The starting design is an antibody Fv against a YgiT-type zinc finger domain-containing protein from an unclassified Bacteroidota. It sits on the target mainly through its heavy-chain loops, with a small contribution from the light chain. All structures and binding effects described here are computed, and only experiments could confirm them.

Target sequence: MNGPTTSRNDADSSAACPYCPVGTLKPGTTTEVYERGGVTLVVKDIPAEVCWACGEAVTTEETVGRLEEMIAETERGGMGTGVRHFEPTTSASPAAA

Starting design: VH: EVQLVESGGGLVQPGGSLRLSCAASGFISRNDVIHWVRQAPGKGLEWVASIYRKDGTTSYADSVKGRFTISADTSKNTAYLQMNSLRAEDTAVYYCARNNRFSERGLYFPYWGQGTLVTVSS VL: DIQMTQSPSSLSASVGDRVTITCRASQSIGNNLAWYQQKPGKAPKLLIYSASRLYSGVPSRFSGSRSGTDFTLTISSLQPEDFATYYCQQVTYYSSTFGQGTKVEIK

A model of the two together, with the target as the first chain:
Amino acid sequence: MNGPTTSRNDADSSAACPYCPVGTLKPGTTTEVYERGGVTLVVKDIPAEVCWACGEAVTTEETVGRLEEMIAETERGGMGTGVRHFEPTTSASPAAA
Amino acid sequence: EVQLVESGGGLVQPGGSLRLSCAASGFISRNDVIHWVRQAPGKGLEWVASIYRKDGTTSYADSVKGRFTISADTSKNTAYLQMNSLRAEDTAVYYCARNNRFSERGLYFPYWGQGTLVTVSS
Amino acid sequence: DIQMTQSPSSLSASVGDRVTITCRASQSIGNNLAWYQQKPGKAPKLLIYSASRLYSGVPSRFSGSRSGTDFTLTISSLQPEDFATYYCQQVTYYSSTFGQGTKVEIK
């Protein structure tokens, strides 16, 4: 295995996968499962960078924050198990910003 | 907001055992990794063990392999460190730390507990 | 295993000074390095991740940089609350290694 895969142009290059020795992260989507107590939420179509070798995915703090909101909504709704597609911020921040 | 509280520290004789607990609250994800990091009195930080909640994969520092076991109870959002065959050099404050592998900060530890003291002494 | 050699082990400085702390990796780790601040009796706090990215809520006087396997934490104008011990950290998916720490003391 060659050394680190960091390229000459680090600003725009695919990052080496932080979770395996051979892969790189590529734009894509992923499905994640969240569980707390008796509630399970499956969220599809989450924007992420996905490793071609090991399948691990990495997303932004903003996306994680939105996922936390979605799970909290599901818990308040009293659902036992749900499947949702990722929904960007529900409040229209552009108008307020 | 993630909060971590360690417990189970105390005084134990060499060769003894202790079980530490790390209770987590706030956002809970299967992509969370829970870590134990220890700090001997007056010394630096030493990573001890990690568990990836998604698949239960564990890893250990060489200094504790075969003696310590990390585990997690997803229904209680609690991780444990079972410490067996304790030695004087295991004396330290044991911190629980947590990251989320799905986050862009996924390698680094933004969330720490306040630590629990383990003293191994005759 | 990747070793992280941190220097200096301690330094004395005055409020307002520019402080520089260095961490060297024993092999290439790309930008996979973080900096933590720890005050006596407290848990570490994340300051910098991915070598140069400022963690949320951390004052802008803190910055990080990389040149090859050499990493630098800089405090541009030291404040009274910055007297602490600083650690670098690298993480692979196999393990994690901290530097030995740098204690920043008031002169």
């Amino acid at each position: 295995m060659n050394g680190p895969t960091t390229s000459r142009n680090d600003a725009d290059s695919s990052a080496a996968c932080p979770y395996c020795p051979v892969g790189t992260l590529k734009p894509g989507t992923t499905t994640e499962v969240y569980e707390r107590g008796g509630v399970t939420l499956v969220v599809k179509d989450i924007p992420a960078e996905v490793c071609w070798a090991c399948g691990e995915a990495v997303t932004t703090e903003e996306t994680v924050g939105r996922l936390e909101e979605m799970i909290a909504e599901t818990e308040r709704g009293g659902m036992g198990t749900g499947v949702r597609h990722f929904e960007p911020t529900t409040s229209a921040s552009p108008a307020a910003a | 907001e993630v909060q971590l509280v360690e417990s189970g520290g105390g005084l134990v004789q060499p060769g003894g055992s202790l079980r530490l607990s790390c209770a987590a609250s706030g956002f809970i994800s299967r992509n969370d990794v829970i870590h134990w990091v220890r700090q001997a009195p007056g010394k630096g930080l030493e990573w001890v063990a990690s568990i990836y909640r998604k698949d239960g994969t564990t890893s250990y520092a060489d200094s504790v392999k075969g003696r310590f076991t990390i585990s997690a109870d997803t229904s209680k959002n609690t991780a444990y460190l079972q410490m067996n065959s304790l030695r004087a050099e295991d004396t330290a404050v044991y911190y629980c730390a947590r990251n989320n592998r799905f986050s862009e900060r996924g390698l680094y530890f933004p969330y720490w507990g306040q630590g629990t003291l383990v003293t191994v002494s005759s | 295993d990747i070793q992280m050699t941190q220097s200096p082990s301690s330094l004395s400085a005055s409020v307002g000074d520019r402080v520089t702390i260095t961490c060297r990796a024993s092999q290439s780790i790309g930008n996979n390095l973080a900096w933590y601040q720890q005050k006596p009796g407290k848990a570490p706090k994340l300051l910098i991740y991915s070598a140069s990215r400022l963690y949320s809520g951390v004052p802008s006087r803190f910055s990080g940089s990389r040149s090859g396997t050499d990493f630098t934490l800089t405090i541009s104008s030291l404040q009274p609350e910055d007297f602490a011990t600083y650690y670098c950290q690298q993480v692979t998916y196999y393990s994690s290694t901290f530097g030995q720490g740098t204690k920043v003391e008031i002169k």

Numbering runs sequentially along each chain. In heavy-chain CDR-H1, F27 rests against target Y34, E68 and I71, and N31 hydrogen bonds to target E32. In CDR-H3, F102 lies between the target's strands and helical L67, while R101 and R105 form salt bridges with target E56 and E61. Heavy-chain L107 and light-chain Y93 meet the target loop around Y19. Each step below modifies the parent, meaning the best design up to that point.

The first step replaces L with K at heavy-chain position 107, in CDR-H3, and gives a stronger predicted hit than the parent. The leucine lies against target P18 and Y19. Lysine keeps the Y19 contact and adds a hydrogen bond to the P18 backbone, plausibly because its long hydrocarbon stem ends in an amine that can reach a carbonyl. Elsewhere, light-chain R66 gains a salt bridge with target D12. K107 is carried forward.

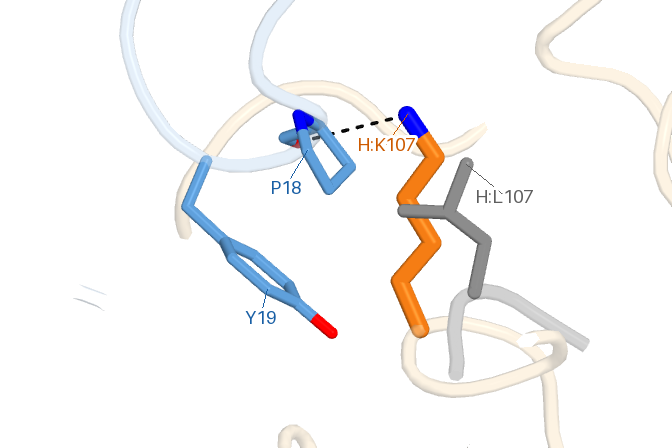
L to K at heavy-chain position 107 beside target P18 and Y19, with the old side chain in gray, the new one in orange and target residues in blue. Dashes in these pictures mark polar contacts in a single prediction; the text follows the consensus of the predictions, so the two can differ.

With I to G at heavy-chain position 28 and R to S at heavy-chain position 101, predicted binding deteriorates sharply. In the parent, I28 in CDR-H1 pairs backbone to backbone with target E35. R101 lies against target Y19, makes a backbone hydrogen bond to it and pairs with the charge of target E56. The variant cannot be placed reliably on the target. Glycine may loosen its loop, and serine lacks arginine's reach and charge, but the two effects cannot be separated. The parent stays.

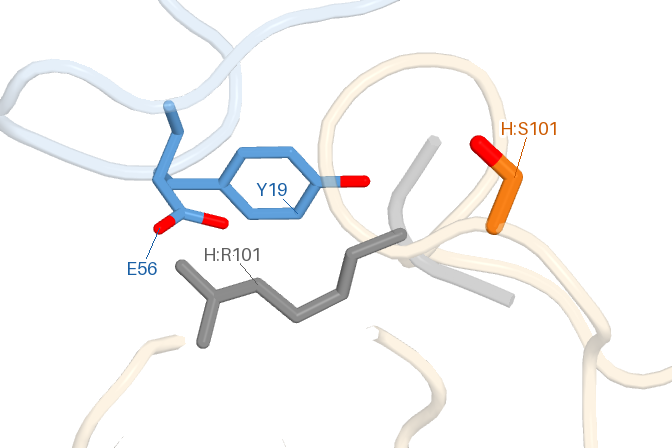
R to S at heavy-chain position 101, overlaid on the parent's pose, with target Y19 and E56.

Combining G to D at heavy-chain position 26 with R to W at heavy-chain position 101 is predicted to be very harmful to binding. G26, in CDR-H1, only grazes target R36, and the variant has no dependable pose to show whether aspartate could pair with it. Tryptophan offers bulk but cannot replace the salt bridge to target E56. Either replacement could be responsible, and neither is kept.

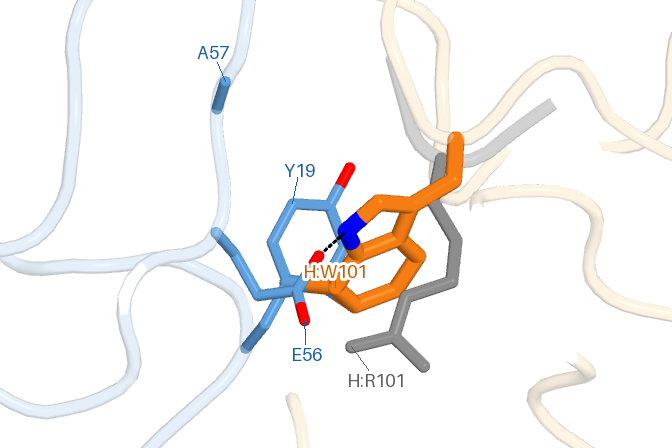
R to W at heavy-chain position 101, with target Y19, E56 and A57.

The binder with F to L at heavy-chain position 102 is a stronger hit than the parent in the prediction. Phenylalanine touches a broad patch of the target, including T30, I46, A48 and L67. Leucine gives up those contacts but stays against target E32, A57, V58 and T59, and keeps the backbone hydrogen bond with T59. Heavy-chain N31 also settles against target E32. The smaller hydrophobic side chain may fit more comfortably, though the contacts alone do not explain the gain. L102 joins the parent.

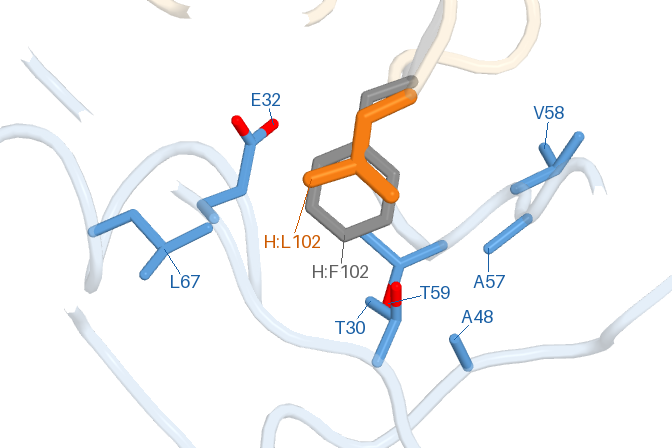
F to L at heavy-chain position 102, among target T30, E32, A48, A57, V58, T59 and L67.

Next come K to Y at heavy-chain position 54 and R to L at heavy-chain position 101, and modelled binding falls far below the parent's. K54, in CDR-H2, and R101 both form salt bridges with target E56. Their replacements are uncharged, and no trustworthy pose emerges, so both are dropped. All three variants lacking R101 fare very badly, which suggests that it matters, although each also carries a second replacement.

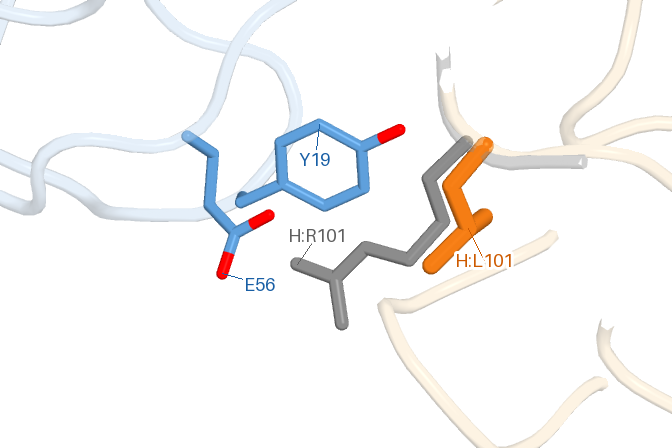
R to L at heavy-chain position 101, with target Y19 and E56.

For predicted binding, Y to R at light-chain position 93 is strongly detrimental. This CDR-L3 tyrosine lies along the target loop from P18 to P21, whereas arginine finds no lasting contact. Heavy-chain N77 gains a hydrogen bond to the target E35 backbone, but heavy-chain K107 loses its bond to target P18 and light-chain R66 loses target D12. A charged side chain may be a poor match for this largely nonpolar stretch. The parent keeps Y93.

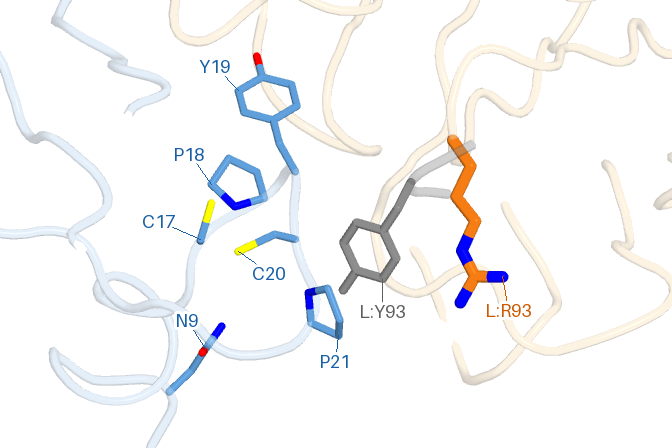
Y to R at light-chain position 93, with target N9 and C17 through P21.

Changing K to V at heavy-chain position 107 yields a far weaker predicted hit than the parent. Valine keeps none of lysine's contacts with target P18 and Y19, the pose shifts, and the bridge from light-chain R66 to target D12 disappears. Since leucine and lysine both touch this loop, short, branched valine probably lacks the reach. K107 remains.

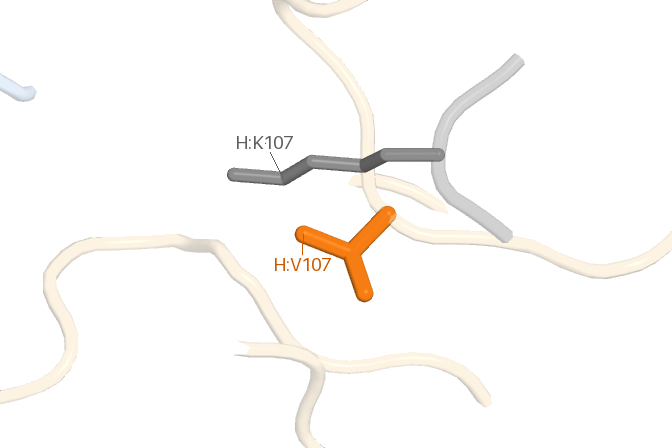
K to V at heavy-chain position 107, with the parent overlaid on the variant's pose and no target residue near enough to draw.

With N to R at heavy-chain position 31, computed binding improves over the parent. Asparagine touches and hydrogen bonds to target E32. Arginine still lies against E32, but forms salt bridges with both it and target E56 and hydrogen bonds to target T30. A long, positive side chain seems well suited to spanning these acidic strand residues. R31 is carried forward.

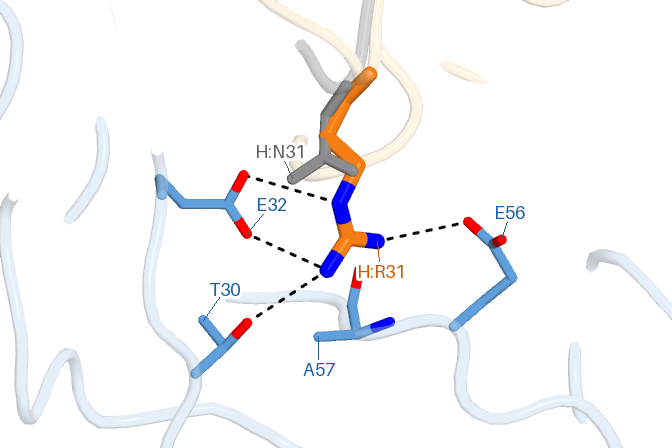
N to R at heavy-chain position 31, with target T30, E32, E56 and A57.

Replacing L with K at heavy-chain position 102 is predicted to do severe harm to binding. Leucine nestles against target E32, A57, V58 and T59, while the lysine variant has no reliable pose. Despite the nearby glutamate, this site accommodates phenylalanine and leucine, so the likely cost is burying a charge in hydrophobic surroundings. L102 stays.

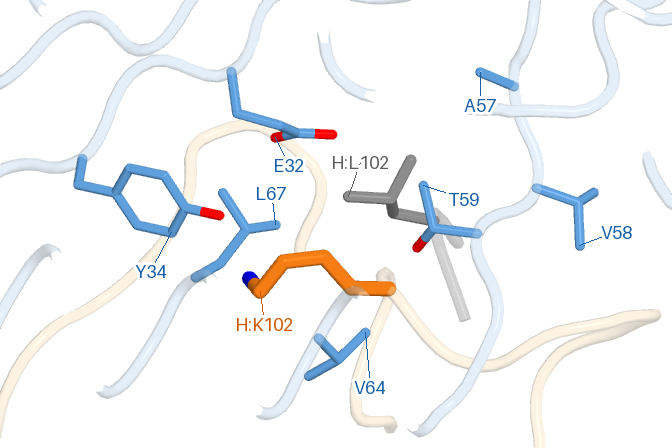
L to K at heavy-chain position 102, with target E32, Y34, A57, V58, T59, V64 and L67.

A binder with R to N at heavy-chain position 105 and Y to G at light-chain position 93 is a comparable hit to the parent in the prediction. Asparagine trades the salt bridge with target E61 for a hydrogen bond and close contact. Glycine gives up the tyrosine's hold on target P18 to P21. Elsewhere, heavy-chain F27 gains target V39 and L41, and heavy-chain R30 meets target E35. Gains may be offsetting losses, or the earlier penalty at position 93 may owe more to adding arginine than to removing tyrosine. The pair is not adopted.

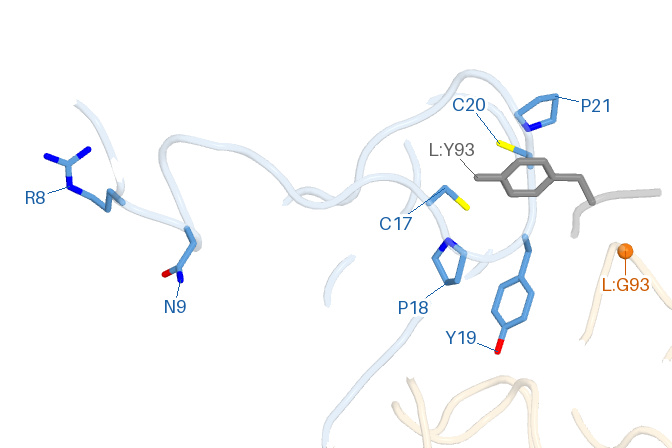
Y to G at light-chain position 93, with target R8, N9 and C17 through P21.

With N to S at heavy-chain position 99 and R to N at heavy-chain position 105, predicted binding improves on the parent. Neither residue at position 99 contacts the target consistently, so any effect there is presumably indirect, perhaps through the shape of CDR-H3. N105 again touches and hydrogen bonds to target E61 in place of the salt bridge. Heavy-chain F27 again reaches target V39 and L41, and heavy-chain L102 adds target V64. Neither replacement is tested alone, so the credit belongs to the pair, and both are kept.

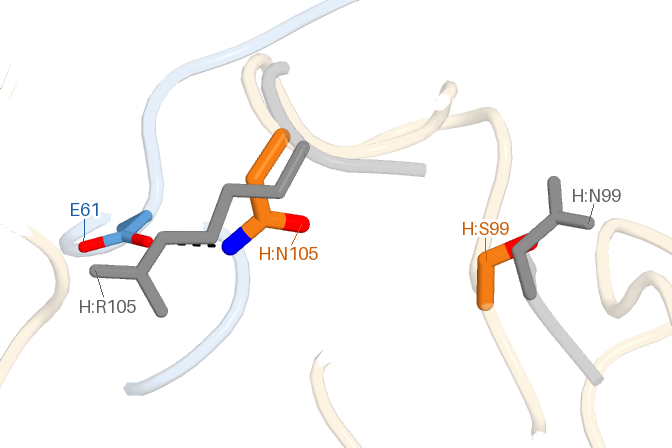
R to N at heavy-chain position 105 and N to S at heavy-chain position 99, with target E61.

In the model, R to F at heavy-chain position 31 is harmful to binding. Phenylalanine still touches target E32, but loses arginine's salt bridges with target E32 and E56 and its hydrogen bond to the target A57 backbone. Heavy-chain S29 and R30 pick up hydrogen bonds, while R30 loses its bridge to target E35 and heavy-chain F27 and L102 lose some hydrophobic contact. This supports the inference that charge matters here more than bulk. R31 is retained.

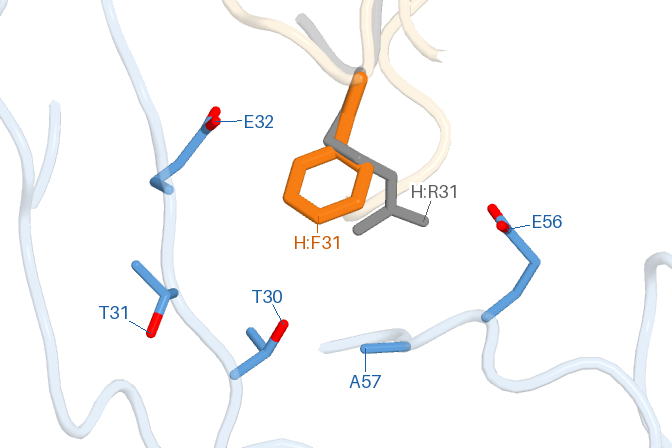
R to F at heavy-chain position 31, with target T30, T31, E32, E56 and A57.

The binder with Y to R at heavy-chain position 111 is predicted to be about as strong a hit as the parent. This CDR-H3 tyrosine only brushes target E68, and arginine forms no lasting contact despite its complementary charge. Light-chain Y93 gains a hydrogen bond to the target C17 backbone, while heavy-chain L102, E104 and N105 lose interactions with target V64, T59 and E61, respectively. The parent is unchanged.

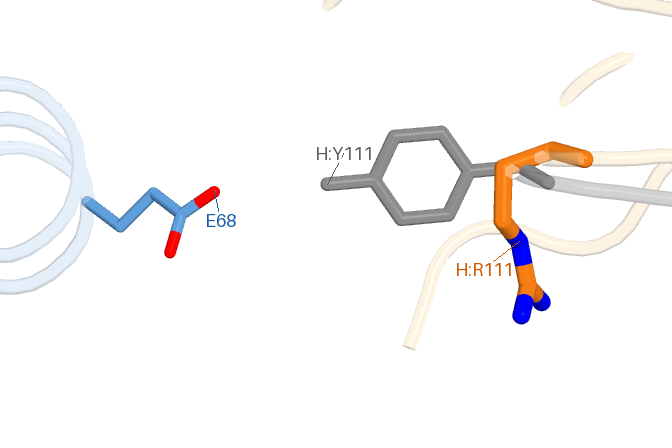
Y to R at heavy-chain position 111, with target E68.

With Y to H at heavy-chain position 111, computed binding holds steady. Histidine loses the faint contact with target E68 and makes no stable new one. The position appears too peripheral to matter much, and Y111 stays.

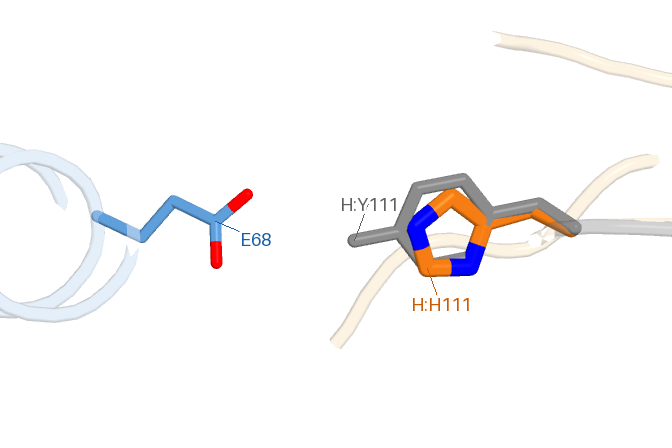
Y to H at heavy-chain position 111, with target E68.

For predicted binding, I to F at heavy-chain position 28 is inconsequential. Both residues make the backbone hydrogen bond with target E35. The ring also leans on E35, while heavy-chain N105 loses its close fit against target E61. The useful interaction here seems to come from the backbone, which either side chain supports. I28 stays.

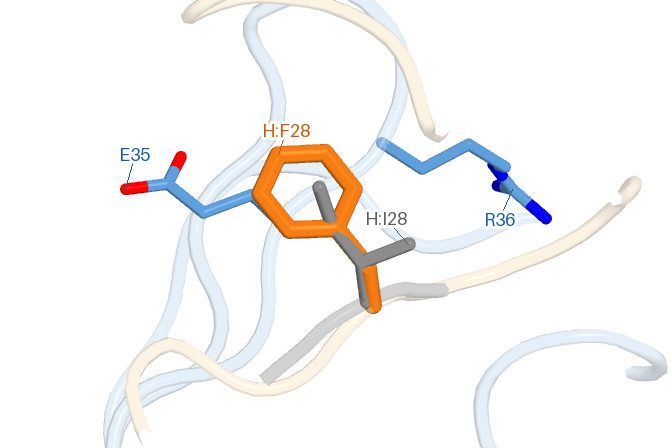
I to F at heavy-chain position 28, with target E35 and R36.

The best design overall carries five heavy-chain replacements: N to R at position 31, N to S at 99, F to L at 102, R to N at 105 and L to K at 107. It is predicted to bind far better than the starting design, and its interface is modelled with confidence.

Final design: VH: EVQLVESGGGLVQPGGSLRLSCAASGFISRRDVIHWVRQAPGKGLEWVASIYRKDGTTSYADSVKGRFTISADTSKNTAYLQMNSLRAEDTAVYYCARSNRLSENGKYFPYWGQGTLVTVSS VL: DIQMTQSPSSLSASVGDRVTITCRASQSIGNNLAWYQQKPGKAPKLLIYSASRLYSGVPSRFSGSRSGTDFTLTISSLQPEDFATYYCQQVTYYSSTFGQGTKVEIK

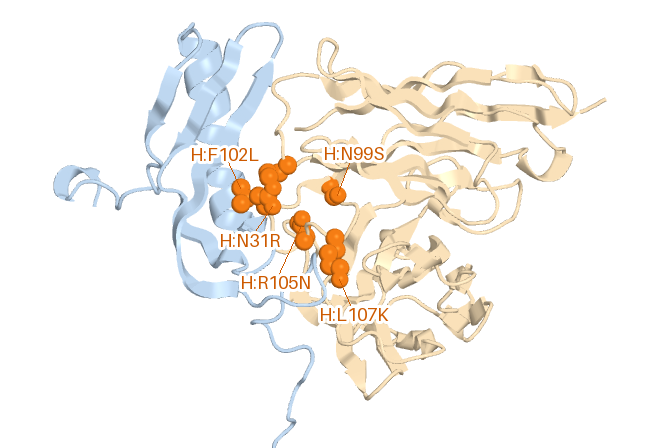
The whole final complex, with the target in pale blue, the binder in pale orange and side chains that differ from the start as orange spheres.

Against this target, the predictions favor positive side chains facing the acidic strands. Heavy-chain R31 bridges target E32 and E56, heavy-chain K54 and R101 also engage E56, and heavy-chain R30 and R53 pair with target E35. The evidence is most direct for R31. Target E61 does not appear to need a positive partner, since heavy-chain N105 serves well alongside S99.

The predictions also favor a medium-sized hydrophobic residue at heavy-chain position 102 and a long side chain such as lysine at heavy-chain position 107, against target P18 and Y19. The best design retains aromatic contacts from heavy-chain F27 and light-chain Y93, along with backbone pairing to target V33, E35 and T59. Heavy-chain positions 28 and 111 tolerate some variation without predicted gain. The changes to avoid are lysine at heavy-chain 102, valine at heavy-chain 107, arginine at light-chain 93, and removing the positive charges around target E56.